User: The target is pyridoxamine 5'-phosphate oxidase from Eubacteriales.

Target sequence: MASIYDIKHIINDPKTVKVVGTVGIDGVPHTVVKQSIHVNDEGNIEYVELFESSKSYRNITGSLWYNKKVSILVYNGNNESYEIVGEPTKILVAGREYEKVYTKTLEEKGFDIAAVITIVPNSIEDQSPKEKFAEQEKTRIFFTHLDRLSKDNNI

Starting minibinder: MRLEIEIPDSLVASMSPKQRERFDLFITKLMAYRHQAPQVPPGDEDYAMIARTAEETMDEFRKFLAAVAAQ

Predicted starting complex, target first:
Amino acid sequence: MASIYDIKHIINDPKTVKVVGTVGIDGVPHTVVKQSIHVNDEGNIEYVELFESSKSYRNITGSLWYNKKVSILVYNGNNESYEIVGEPTKILVAGREYEKVYTKTLEEKGFDIAAVITIVPNSIEDQSPKEKFAEQEKTRIFFTHLDRLSKDNNI
Amino acid sequence: MRLEIEIPDSLVASMSPKQRERFDLFITKLMAYRHQAPQVPPGDEDYAMIARTAEETMDEFRKFLAAVAAQ
């Protein structure tokens, strides 16, 4: 099983697409690209919620309160894909640490921020099609007799 | 940190969709402040900053609720 440190270089690469998936009180999944997602020096996922009005901000804040997990998908152009399931554990909305991230974000990108979120990774799964196929073939022995392809009969 | 407010169920029921969206935003912000505060020692400067921001948000929330009640 990959550790977060084994894939840190993938997650922290700015070319990697990073999507956070959250579920709110209505039970509807919400996904959004969050390119600020990165692995911090403590081995946790950290990212910035820019907009207070966003569904992801509402959902992640609720996940903090109710100890709900979130899913993060990372994908790069080299056919490397991972799902990180984690638990949001920290939100910064004020204070000196928040101010540092706020100031940096404003200077570099021109946006204020709603919050800084920390997610503790619980599990990491390789989602590449090649790995998923290989894993399936190890367990598929009970289904090797299934013929799901139609064909013309050659009599 | 103690944040207290009385919100009648009928007041929430009377809100327009836009008012309800704003109501939910206030609740979300207050939940975030209340979650962060206990992670900081009460004597720390960061606690005071969090508490001040939370009280400012509460004041705006009360104004919002009063405006809904007056319509």

Advisor: All structures here are modeled, so every effect on binding is a prediction, not a measurement.

User: What does mutating the binder's Ala32 to Thr do?

Advisor: It is predicted to weaken binding. Ala32, in helix 2, rests against the target's Ile91 and Val93, where a branched, polar side chain may fit poorly. The variant has no reliable pose to confirm this.

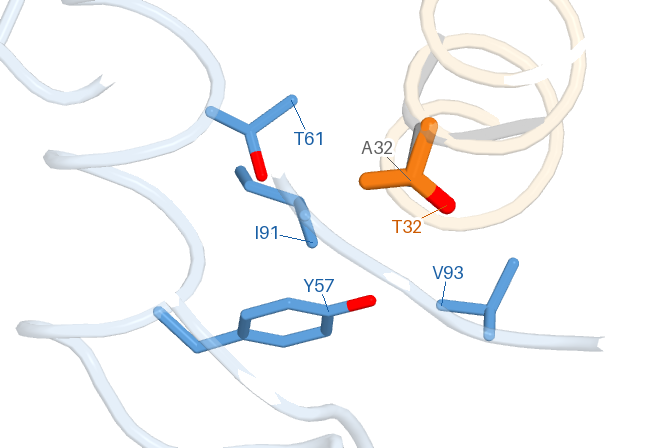
Ala32 to Thr, with the old side chain in gray, the new one in orange, and target residues including Ile91 and Val93 in blue. Only one of the repeated predictions is pictured each time, with dashes for its possible hydrogen bonds; the text goes by what most predictions agree on, which may be fewer bonds.

User: And Leu25 to His?

Advisor: Predicted binding holds steady. Histidine keeps this helix 2 position against the target's Glu52 and adds a hydrogen bond to its backbone. Possibly offsetting that, the binder's Asp24 loses its salt bridge to target Arg58, and Ala32 loses touch with Val93.

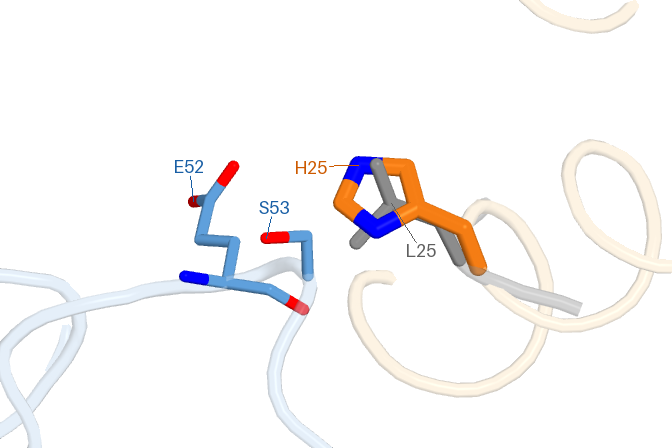
Leu25 to His beside target Glu52 and Ser53.

User: What about Asp46 to Gln, in helix 3?

Advisor: Binding is predicted to weaken. Asp46 touches target Gly95 and Arg96, forming both a salt bridge with the arginine and a hydrogen bond to its backbone. Losing the negative charge is a likely cause, though this variant's placement is uncertain.

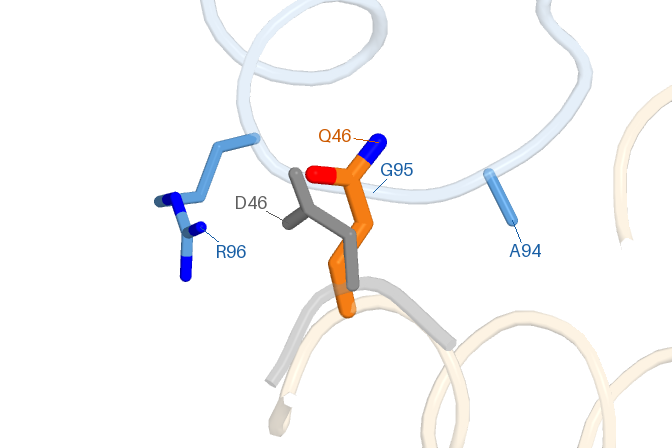
Asp46 to Gln near target Gly95 and Arg96.

User: How does Ala32 to Val fare?

Advisor: This mutation is also predicted to weaken binding, with no dependable pose. Valine is nonpolar but branched like threonine, which suggests limited room beside target Ile91 and Val93. The starting sequence remains the working design.

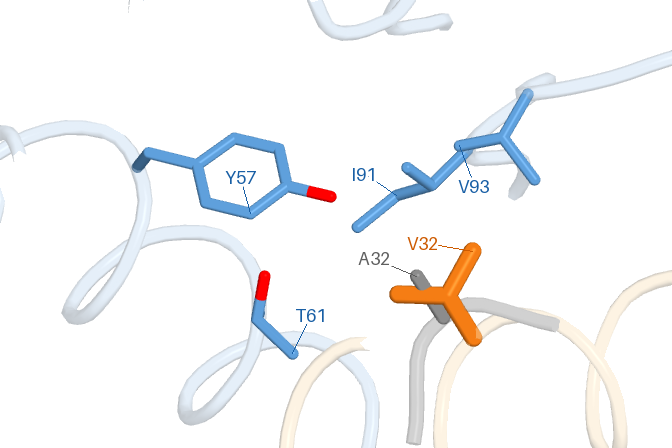
Ala32 to Val beside target Ile91 and Val93.

User: What happens with Tyr33 to Leu?

Advisor: It is predicted to strengthen binding and becomes the working design. Both side chains reach from helix 2 to target Val93, but the smaller leucine may let the binder settle better. Binder Glu21 gains a salt bridge to Arg58, Leu25 meets Ser53, and Thr53 meets Ala94, while Lys29 and Asp46 stop pressing against Glu52 and Gly95, respectively.

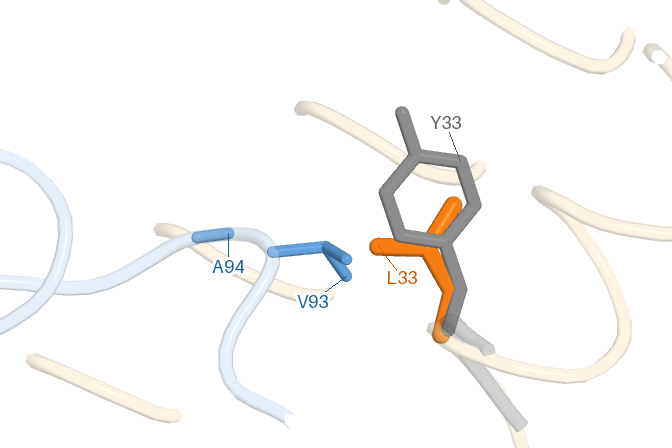
Tyr33 to Leu near target Val93 and Ala94.

User: And Thr28 to Phe together with Met31 to Tyr?

Advisor: The pair is predicted to weaken binding. In helix 2, Phe28 keeps threonine's contacts with target Arg58 and Thr61 but loses Tyr57. Residue 31 still lies against target Trp65, without its backbone hydrogen bond. The binder also loses the Glu21 salt bridge and Arg34's contact with Trp65. Either ring could be crowding the interface.

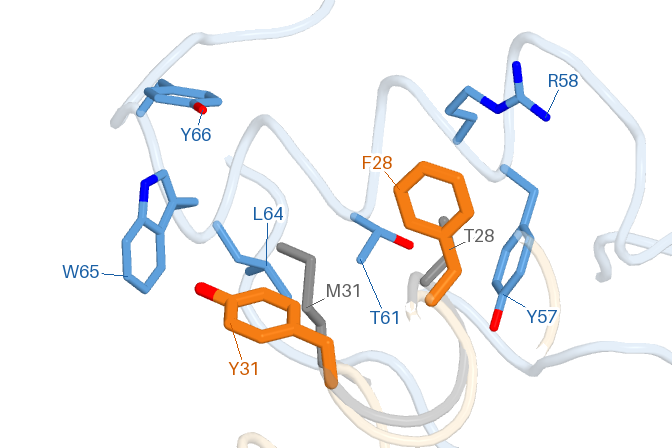
Thr28 to Phe and Met31 to Tyr, with target Tyr57, Arg58, Thr61 and Trp65.

User: What does Leu25 to Ala do?

Advisor: Binding is predicted to strengthen, so Ala25 joins the working design. It still touches target Glu52, while binder Glu21 takes over the contact with Ser53. Glu21's salt bridge and Met31's backbone hydrogen bond disappear, so the contacts offer no clear explanation. Less bulk may simply fit better.

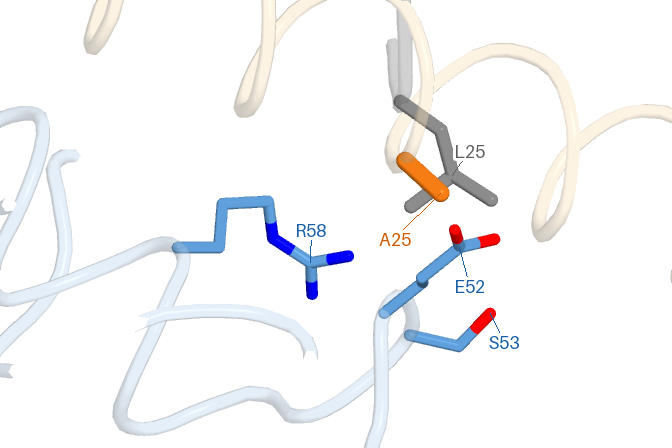
Leu25 to Ala near target Glu52, Ser53 and Arg58.

User: How about Leu33 to Arg?

Advisor: That is predicted to weaken binding sharply, leaving no trustworthy pose. Leucine gives target Val93 a hydrophobic partner, and burying a charge there is probably costly.

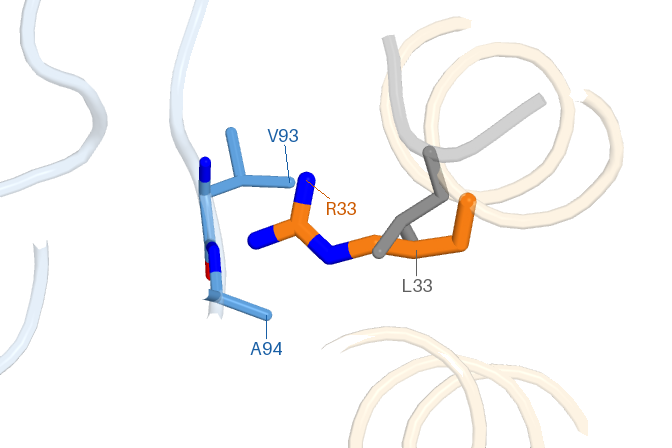
Leu33 to Arg, overlaid on the working design's pose near target Val93 and Ala94.

User: What if Met31 to Phe is paired with Asp46 to Gln?

Advisor: Together they are predicted to weaken binding. Where methionine sits against target Trp65, phenylalanine only grazes it and Thr61. Gln46 keeps its contact and hydrogen bond with target Arg96 but cannot form the salt bridge, and binder Glu45 no longer nestles against that arginine. This fits the result for Gln46 alone, leaving Phe31's share unclear.

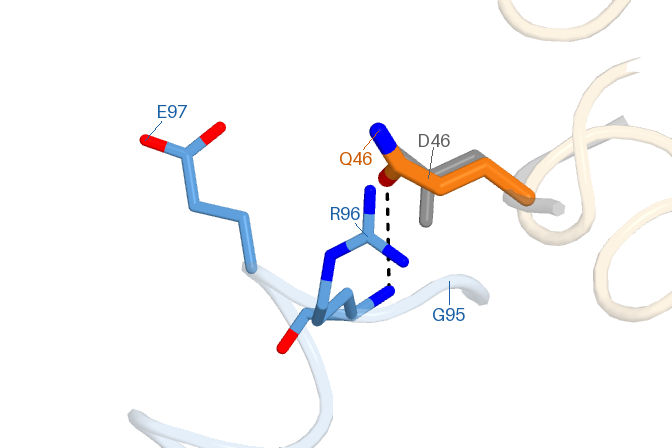
Asp46 to Gln with target Gly95, Arg96 and Glu97.

User: And Lys29 to Phe with Asp46 to Tyr?

Advisor: Binding is predicted to weaken greatly, and the binder cannot be placed reliably. Lys29, in helix 2, only brushes target Tyr57 and Val93, whereas Asp46 is closely paired with Arg96. Losing that charge pair plausibly hurts, though either new ring could also clash.

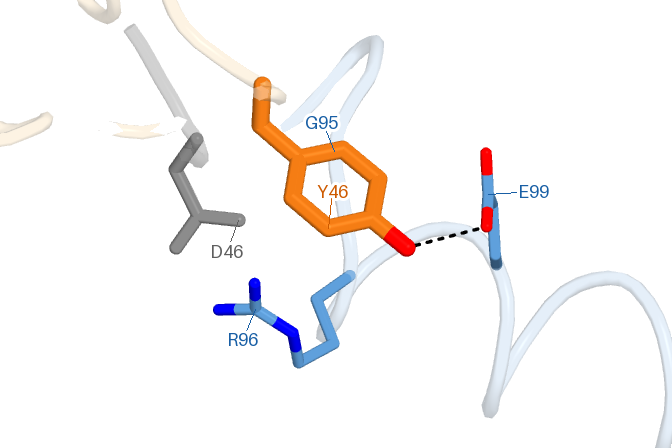
Asp46 to Tyr with target Gly95, Arg96 and Glu99.

User: What comes of Arg34 to Val?

Advisor: It is predicted to strengthen binding and is carried forward. Both residues contact target Trp65 from helix 2, but a compact, nonpolar side chain may suit the indole ring better. Nearby, binder Met31 regains its backbone hydrogen bond to Trp65 and reaches Thr61.

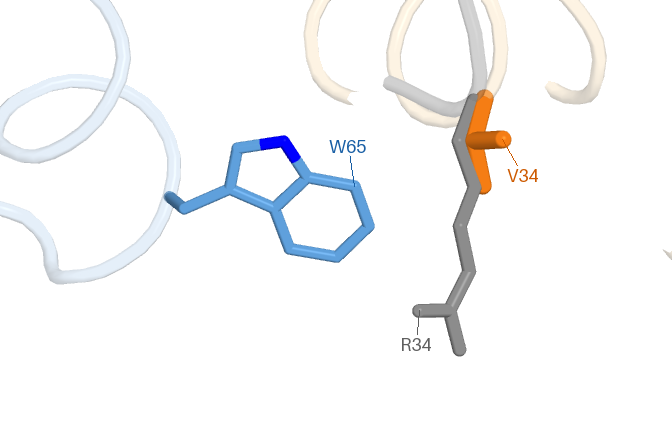
Arg34 to Val beside target Trp65.

User: What about Asp24 to Glu?

Advisor: Little change in binding is predicted, and Asp24 stays. The longer acid still reaches target Arg58 from helix 2 but loses the salt bridge, suggesting that this bridge adds little.

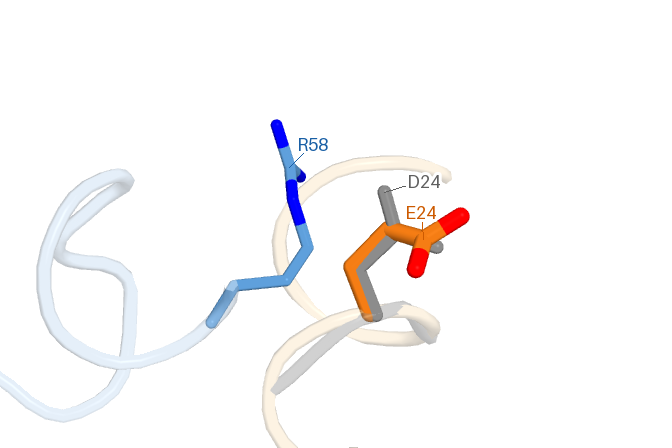
Asp24 to Glu beside target Arg58.

User: How does a design with Leu33 to Asn and Val34 to Gly fare?

Advisor: These mutations are predicted to weaken binding severely, and no convincing pose emerges. They remove the hydrophobic side chains facing target Val93 and Trp65, and glycine may also loosen the helix. Their effects cannot be separated.

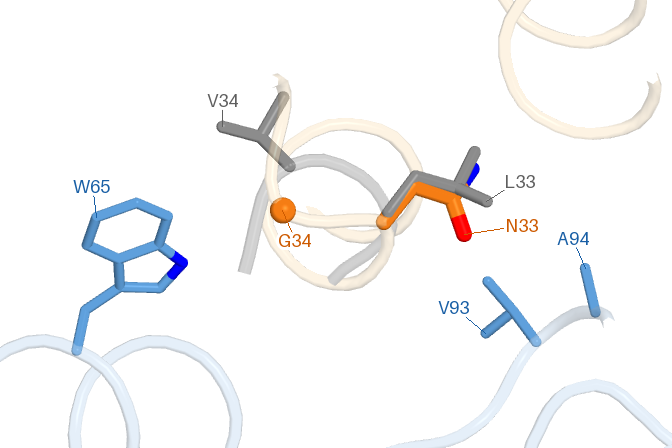
Leu33 to Asn and Val34 to Gly, overlaid on the working design's pose near target Trp65 and Val93.

User: And Asp24 to Trp?

Advisor: Predicted binding is about the same, so the working design stands. Tryptophan lies against target Arg58 without a salt bridge. Position 24 appears tolerant in both size and charge.

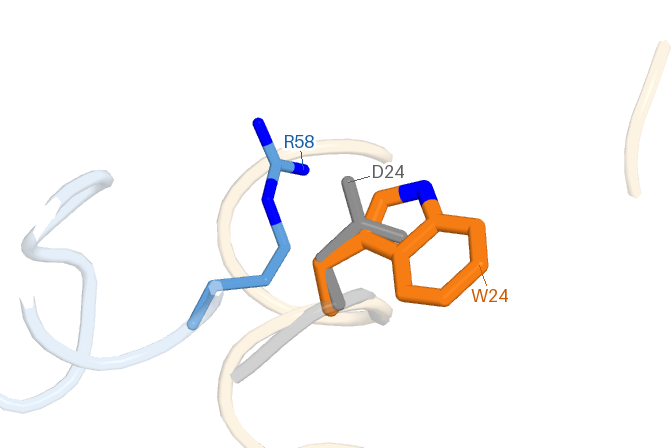
Asp24 to Trp beside target Arg58.

User: What do Glu21 to Arg and Met49 to Leu do together?

Advisor: They are predicted to leave binding essentially unchanged, and neither is kept. In helix 2, Arg21 only skims target Ser53, which glutamate contacts more fully. In helix 3, Leu49 retains target Gly95 but lacks methionine's reach to Arg96 and Glu99. Those contacts may be dispensable, unless the mutations offset each other.

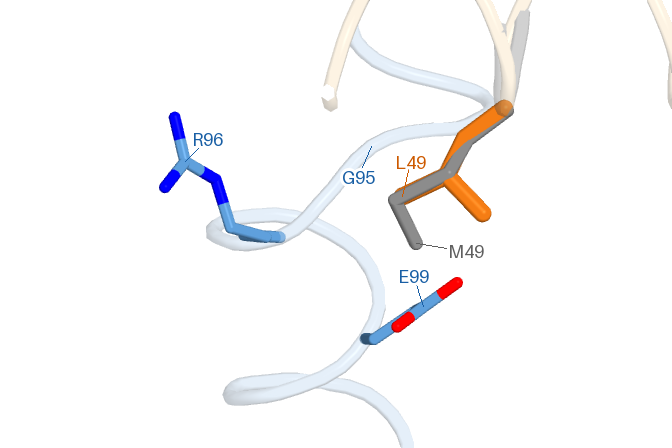
Met49 to Leu near target Gly95, Arg96 and Glu99.

User: How about Thr28 to Tyr?

Advisor: This is predicted to weaken binding substantially. Tyrosine keeps the contacts with target Tyr57 and Thr61 and adds Arg58, while binder Asp24 loses its hold on that arginine altogether. Since Asp24's salt bridge seems expendable, crowding by the ring is a likelier cause, consistent with the Phe28 design.

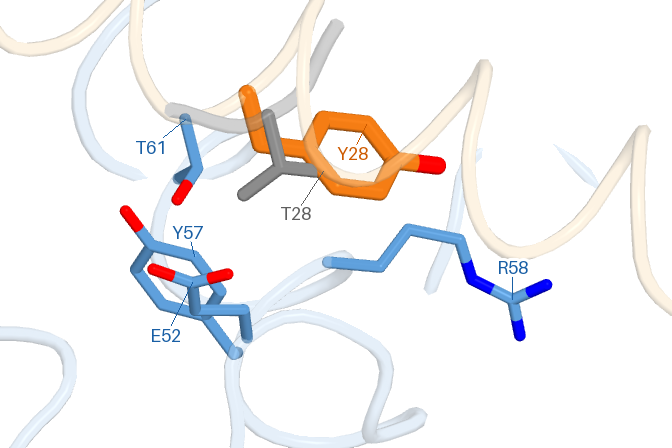
Thr28 to Tyr among target Tyr57, Arg58 and Thr61.

User: And Val34 to Leu with Pro38 to Asn?

Advisor: The combination is predicted to strengthen binding, and both enter the working design. Leu34 stays against target Trp65, and Asn38 lightly touches that ring where proline makes no lasting contact. Binder Met31 loses Thr61, and Ala32 loses Ile91, so contacts alone do not explain the gain. Both replacements are more compatible with a helix and may steady helix 2, but neither can take sole credit.

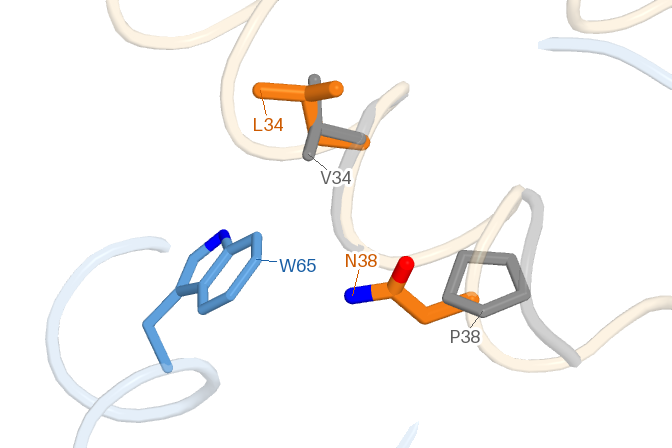
Val34 to Leu and Pro38 to Asn beside target Trp65.

User: Which design is best overall?

Advisor: The one carrying Leu25 to Ala, Tyr33 to Leu, Arg34 to Leu and Pro38 to Asn. It is predicted to bind far more strongly than the start, with a confidently modeled interface.

Its sequence: MRLEIEIPDSLVASMSPKQRERFDAFITKLMALLHQANQVPPGDEDYAMIARTAEETMDEFRKFLAAVAAQ

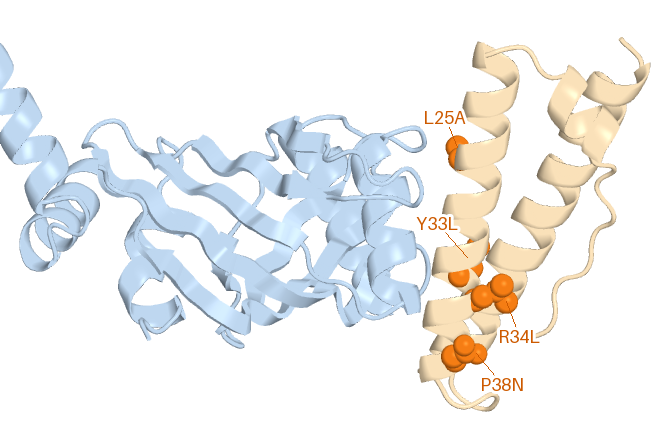
The whole complex, with the target pale blue, the binder pale orange, and side chains that differ from the start as orange spheres.

User: What does this target want from a binder?

Advisor: The predictions favor medium-sized aliphatic side chains at binder positions 33 and 34, facing target Val93 and Trp65. They also favor aspartate at 46, which joins Asp44 and Glu45 in salt bridges to target Arg96. The binder's Met31 and His35 also contact Trp65, and Gln36 hydrogen bonds to the backbone of Val93 and Ala94, though no design isolates their contributions.

Small residues are preferred along the rest of helix 2's contact face, with alanine at 25 and 32 and threonine at 28, while position 24 is permissive. The predictions argue against aromatic rings at 28, branching at 32, charged or strongly polar residues at 33, and losing the negative charge at 46.